# Editing a nanobody against a RidA family protein

The nanobody covered a loop-rich surface of a RidA family protein, where valines, prolines and a tyrosine lay beside a helix bearing charged side chains. All structures and binding outcomes described here were computed, not measured.

Target sequence: MTTQRLTRVPAPVVPGISDSVIDTATGLVYVSGVYVPVPEDFARSTELTFRALEEALVRAGTDLSHLVRVNVYVKHLDEEKLQTYRRVRDSIISAEHMPASTLVGVHSLYNHATIEIDAIAVL

Starting nanobody: QVQLVESGGGLVQAGGSLRLSCAASGYTSSVRIYGWFRQAPGKEREGVAAMLTEDGETLYADSVKGRFTISRDKGKNTVYLQMDSLKPEDTATYYCAAFIGGFSPSGLLQWGQGTQVTVSS

Predicted starting complex, target first:
């Protein structure tokens, strides 16, 4: 038991995924995609999604200042959404804690979400 | 589980008003977001309005801001959508939705049966 490499933070509502998985050998935390299915107010959707990410990191024992990487998935990405995402991100994550990042457009997201973020962090 | 039943749809002239109701029952204390979505023929379902149960904050799609108002009567477990200054473009089936599981990953979205709103020119 004390030699298990992976610690799984459970996702209590939905079977088939973990909230996050911690690799105890490296201290890396792998966070499942977070989203908040609200009407398309993209700025506020982005803010709530970062709040969901922060909540998930806290449940794993870390926080936004320990992000290593994010992957950002934006429904029907365009220039306005890109600029809105950047503005919101900058208001939440300080410059010295900015993670590595990939941002892509997608056709659709689960539960009609407009943005989803998954992440890797370190304890 | 949460059950959602919409009512109040109908036919209305452009510029008119309707009030939709969504009666919620079951384990309503688990709901973190109540929402209204709509789907016009041949179009994808889209979010219209939402209310966060934690603090009552409301969110609206740009296309309805200033015209639609979401509200909730906690005592009756009923969520409302007041629709004013209706346009033909608002014609759709309107669905009540409840998001269970908070902001955690993989929250579960529950739907009502929908109510038709038709706005004539």
């Amino acid at each position: 038991m004390t030699t298990q490499r992976l610690t799984r933070v459970p996702a209590p509502v939905v079977p088939g995924i973990s909230d996050s998985v911690i690799d105890t050998a490296t201290g890396l935390v792998y966070v499942s995609g977070v989203y908040v299915p609200v009407p398309e107010d993209f700025a506020r959707s982005t803010e709530l999604t970062f709040r969901a990410l922060e909540e998930a990191l806290v449940r794993a024992g870390t926080d936004l200042s320990h992000l290593v990487r994010v992957n950002v998935y934006v429904k029907h990405l365009d220039e306005e959404k890109l600029q809105t995402y950047r503005r919101v991100r900058d208001s939440i994550i300080s410059a010295e804690h900015m993670p590595a990042s990939t941002l892509v457009g997608v056709h659709s997201l689960y539960n009609h979400a407009t943005i989803e973020i998954d992440a890797i962090a370190v304890l | 589980q949460v059950q959602l039943v919409e009512s109040g749809g109908g036919l209305v002239q452009a510029g008119g008003s309707l009030r939709l109701s969504c009666a919620a029952s079951g384990y309503t204390s688990s709901v973190r977001i109540y929402g209204w979505f709509r789907q016009a023929p041949g179009k994808e379902r889209e979010g219209v309005a939402a209310m966060l149960t934690e603090d009552g904050e409301t969110l609206y799609a740009d296309s309805v801001k200033g015209r639609f108002t979401i509200s909730r009567d906690k005592g009756k477990n009923t969520v409302y959508l007041q629709m004013d200054s209706l346009k033909p473009e608002d014609t759709a089936t309107y669905y009540c939705a409840a998001f269970i599981g908070g902001f955690s990953p993989s929250g579960l979205l529950q739907w009502g049966q929908g109510t038709q709103v038709t706005v004539s020119s």

Numbering runs sequentially along each chain, without an antibody scheme. Each variant was compared with the parent sequence, meaning the best design up to that point.

## L59Y

Swapping in L59Y left an about equally good predicted binder. In CDR2, leucine had rested against target V38 and R44, and tyrosine also reached P39 and L48. The broader ring apparently added little of value, so leucine stayed.

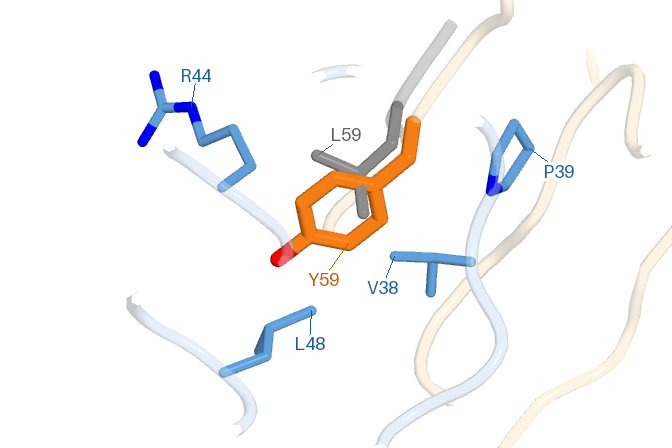
L59Y beside target V38, P39, R44 and L48, with the old side chain gray, the new one orange and target residues blue. Dashes in these pictures mark polar contacts in a single prediction; only those that persist from model to model count as bonds in the text.

## E54Q and L59D

Prediction placed E54Q with L59D below the parent sequence. In CDR2, neutral Q54 gave up a salt bridge to target R51. D59 traded target V38 for P39 and brought its negative charge near target D41. Either electrostatic change could have hurt, and neither edit was kept.

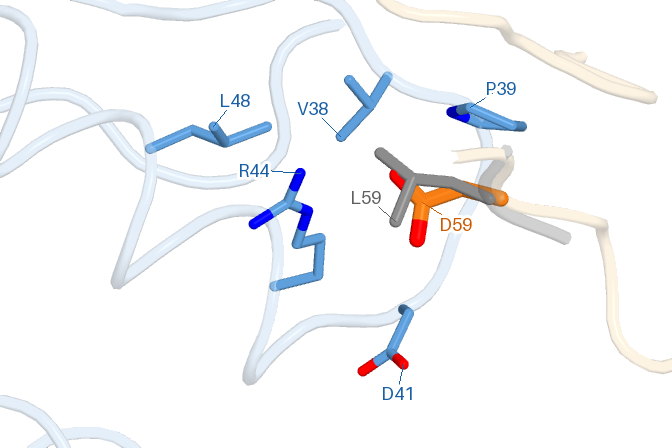
L59D with target V38, P39, D41, R44 and L48.

## S104T

The S104T variant looked like an improvement in the model. In CDR3, serine had only grazed target D19 and R59. Threonine hydrogen-bonded to target D19 and made a backbone hydrogen bond to Y35, while binder F103 gained a main-chain pairing with that same tyrosine. Threonine's branched side chain may have steadied the loop and oriented the hydroxyl. S104T was carried forward.

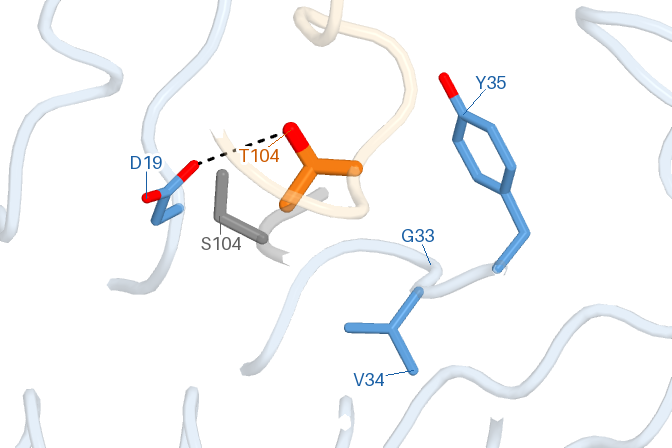
S104T, with the old binder laid onto the new pose, near target D19, G33, V34 and Y35.

## A50V

Carrying A50V, the binder was essentially unchanged in predicted binding. Both side chains at this CDR2 position lay against target V38 and P39, so the extra bulk found no new partner. Alanine stayed.

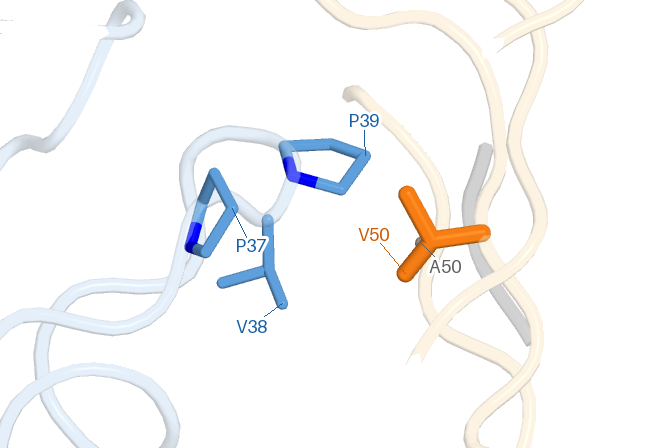
A50V beside target P37, V38 and P39.

## I33F and L59F

Following I33F and L59F, computed binding was reduced. In CDR1, F33 kept target P37 and added V38, while F59 extended from target R44 to V38 and L48. However, binder F103 lost its backbone bond to target Y35, and binder D62 approached the like-charged target E40. The two rings may have shifted the nanobody's seating, and the pair was dropped.

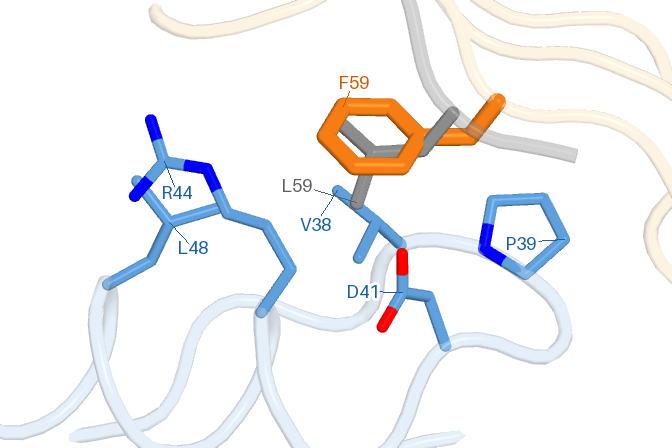
L59F among target V38, P39, D41, R44 and L48.

## F99L and F103E

The F99L and F103E variant probably bound worse, by prediction. In CDR3, F99 had leaned on target Y35 and P37, whereas leucine scarcely reached P37. F103 had covered target V36, P37 and A52 and bonded to Y35. Glutamate lost all of that and sat near the acidic target E55. Lost packing and repulsion were both plausible causes, and the phenylalanines stayed.

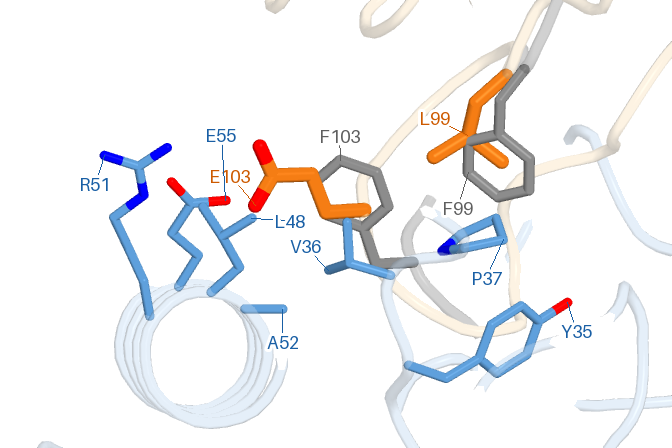
F99L and F103E with target Y35, V36, P37, A52 and E55.

## L109F

Swapping in L109F gave a stronger predicted binder. This CDR3 leucine had touched target N111, and phenylalanine held that contact while reaching P37. Aromatic rings stack well on proline, and bridging two target loops probably helped. The edit was kept, although binder K65 lost its salt bridge to target D41.

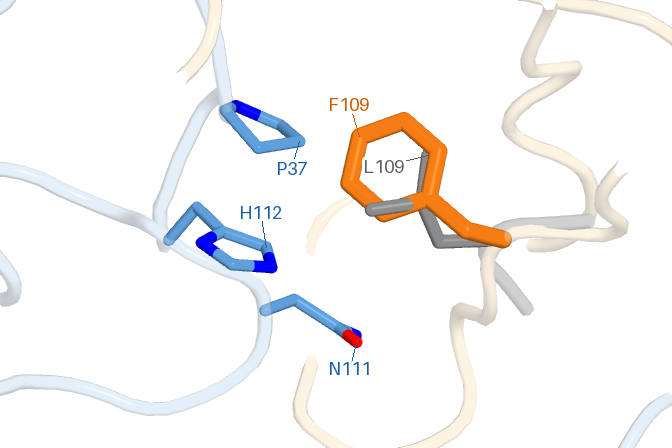
L109F beside target P37, N111 and H112.

## F99T and F103H

Prediction put F99T with F103H far below the parent sequence. Between them, the phenylalanines had covered target Y35, V36, P37, A52 and N111. With smaller, more polar replacements, the nanobody could not be placed reliably, so its new contacts were unknown. Loss of a hydrophobic anchor seemed likely, and both edits were discarded.

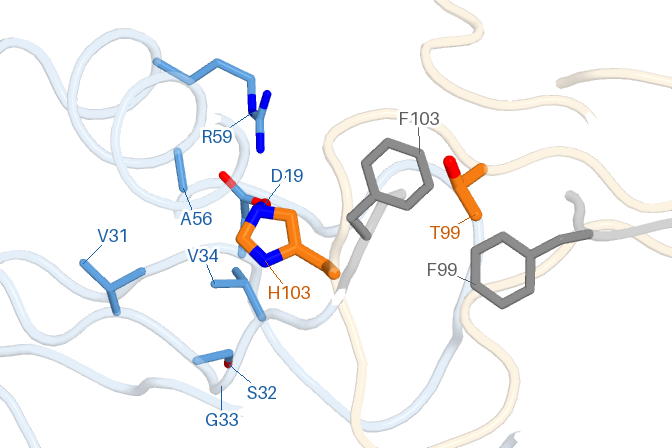
F99T and F103H, drawn with target D19, S32, G33, V34 and R59.

## S106G

Honestly, S106G looked like a wash in the model. The CDR3 serine had sat against target A11 and V14, and glycine merely brushed those residues and V13. That packing seemed dispensable, but the parent sequence stayed as it was.

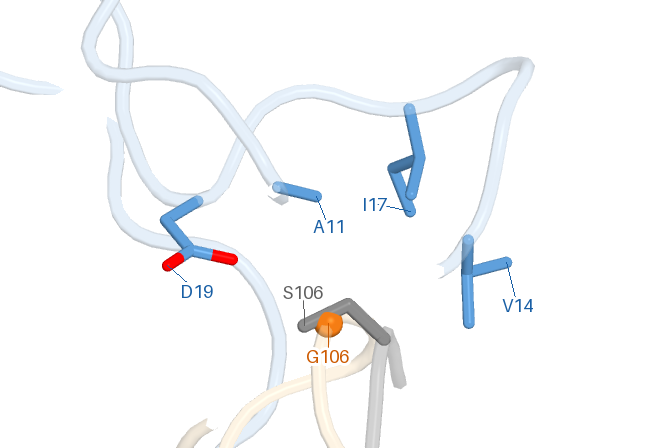
S106G near target A11, V14, I17 and D19.

## F103L and T104S

Carrying F103L and T104S, the binder was impaired in predicted binding. L103 still met target V36 and A52 and added R51 and E55, but lost P37 and the backbone bond to Y35. S104 lost the hydrogen bonds to target D19 and Y35. This fitted the earlier gain from threonine, though the blame could not be divided. Neither edit was kept.

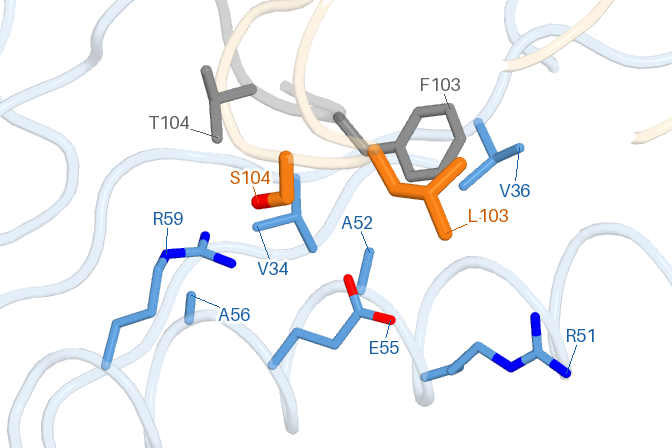
F103L and T104S with target V34, V36, R51, A52 and E55.

## G101L

Following G101L, modelled binding was sharply reduced. The CDR3 glycine had only skimmed target V13, and leucine found no lasting partner. Elsewhere, binder I33, L52 and F103 lost their links to target P37, L48 and Y35, respectively. Glycine probably permitted a loop shape that leucine could not adopt, and it was retained.

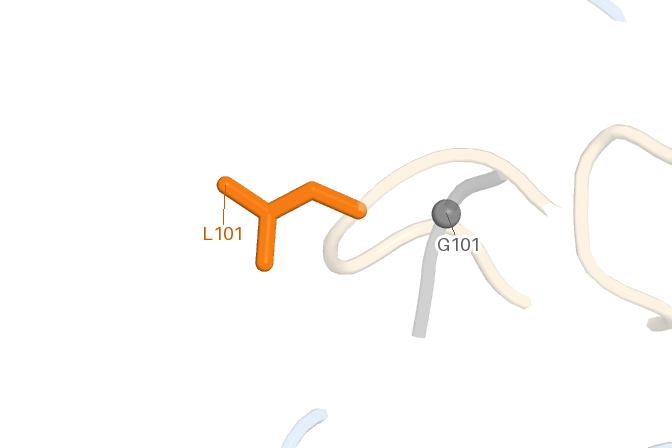
G101L, with the old binder laid onto the new pose and no target residue close enough to draw.

## G107A

The G107A variant was expected to bind far worse. This CDR3 glycine had made a backbone hydrogen bond to target N111, which alanine exchanged for glancing contact with V14 and Y35. Binder F103 also came away from target P37. Even a methyl group may have distorted the loop, so glycine stayed.

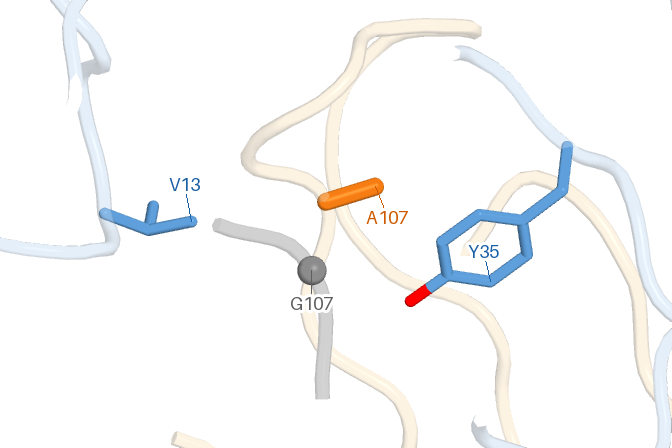
G107A near target V13 and Y35.

## F103L

Swapping in F103L alone left a far weaker predicted binder. Leucine kept target V36 and A52 but lost P37 and the Y35 backbone bond, and binder T104 lost its hydrogen bond to target D19. Hydrophobicity alone was apparently insufficient, and the flat ring may have held the neighbouring backbone in register. The edit was dropped.

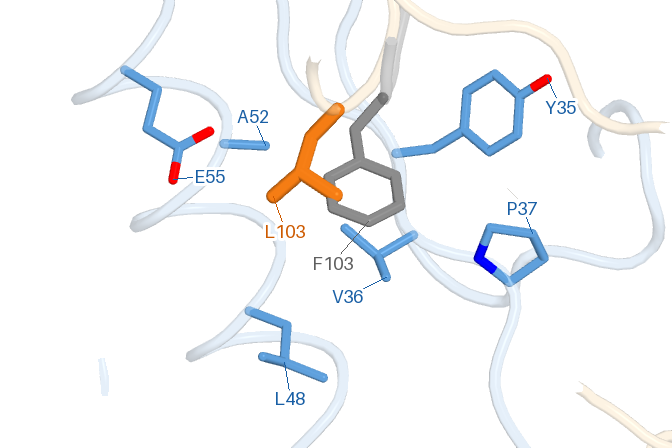
F103L among target Y35, V36, P37 and A52.

## G102S and S106G

Prediction placed G102S with S106G above the parent sequence. In CDR3, G102 had lacked a stable partner, whereas serine hydrogen-bonded to target D19. G106 replaced serine's packing on target A11 and V14 with a main-chain hydrogen bond to V14. Binder I100 and P105 also gained contact with target V13 and Y110, respectively. Since S106G alone had been neutral, the gain probably required S102, by itself or in concert with the glycine. Both edits were carried forward.

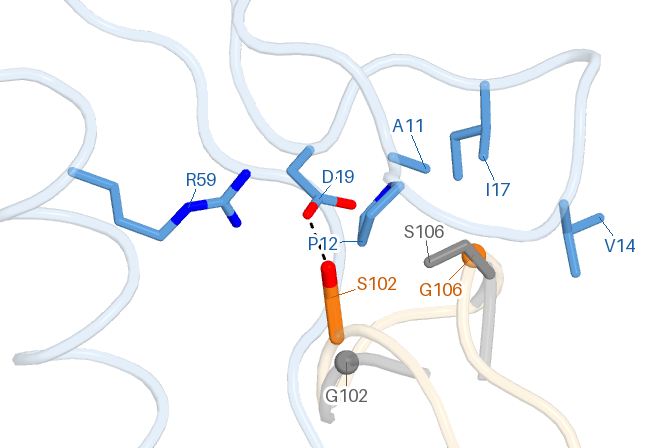
G102S and S106G with target A11, P12, V14, I17 and D19.

## T104A

The T104A variant looked like a step backward in the model. Threonine had nestled against target D19 and S32 and bonded to D19 and Y35, while alanine made only faint contacts. Binder S102 lost its bond to target D19 too, suggesting that the two hydroxyls worked as a network. Threonine stayed.

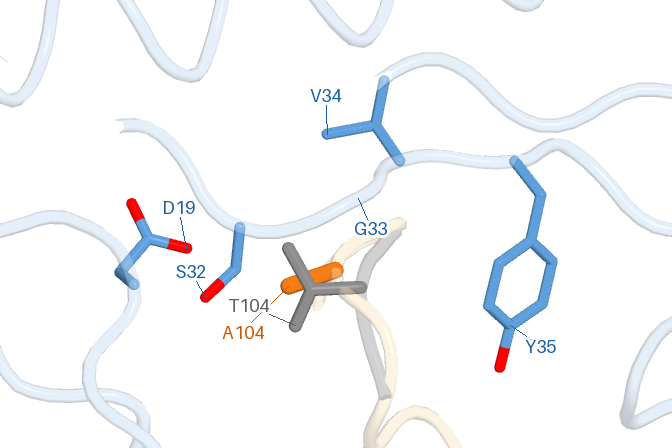
T104A beside target D19, S32, G33, V34 and Y35.

## F103Y

Carrying F103Y, the binder was about unchanged in computed binding. Tyrosine preserved the backbone bond to target Y35 and the packing against V36, P37 and A52. The shared ring appeared to be what mattered, and phenylalanine was retained.

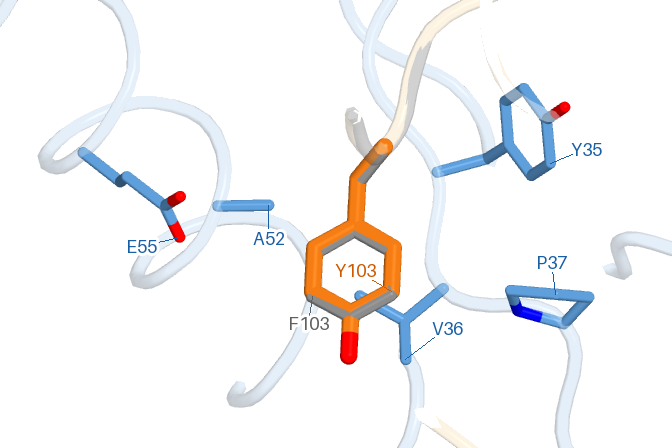
F103Y with target Y35, V36, P37, A52 and E55.

## L52N

Following L52N, predicted binding was greatly reduced. The CDR2 leucine had lain against L48 on the target helix, and polar asparagine held no consistent contact. A restored salt bridge between binder K65 and target D41 apparently could not replace that hydrophobic pairing. Leucine stayed.

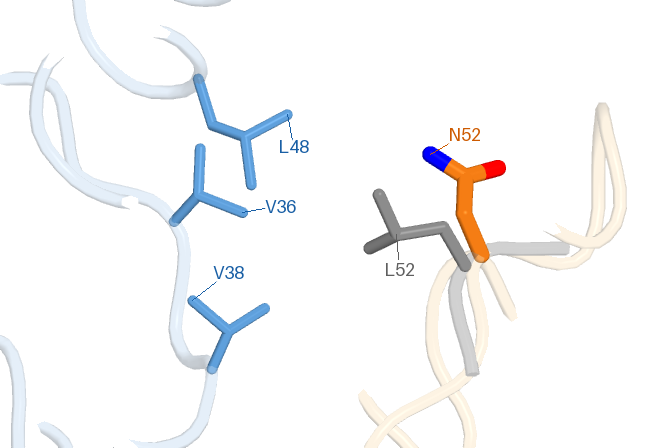
L52N near target V36, V38 and L48.

## The final design and what this target favored

The best design carried G102S, S104T, S106G and L109F, all in CDR3, and was predicted to bind far better than the starting nanobody.

Final sequence: QVQLVESGGGLVQAGGSLRLSCAASGYTSSVRIYGWFRQAPGKEREGVAAMLTEDGETLYADSVKGRFTISRDKGKNTVYLQMDSLKPEDTATYYCAAFIGSFTPGGLFQWGQGTQVTVSS

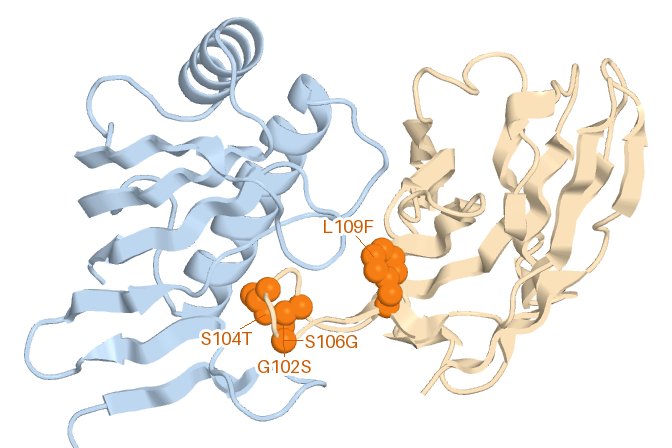
The final complex, with the target pale blue, the binder pale orange and side chains differing from the start as orange spheres.

The predictions favored aromatic cover over the target's Y35 to P37 stretch. That meant phenylalanine or tyrosine at binder position 103 and phenylalanine at 109, alongside F99, which was never edited alone. They also favored hydroxyls facing target D19, with threonine at binder 104 and serine at 102, the latter tested only with glycine at 106. Binder positions 101 and 107 did best as glycine, and 52 as a leucine against target L48.

Extra bulk at binder 50 or 59 brought no predicted gain, and variants placing acids near target D41 or E55 fared worse, though each carried a second edit. Above all, the predictions argued against enlarging binder G101 or G107, making position 52 polar, or removing the six-membered ring at 103.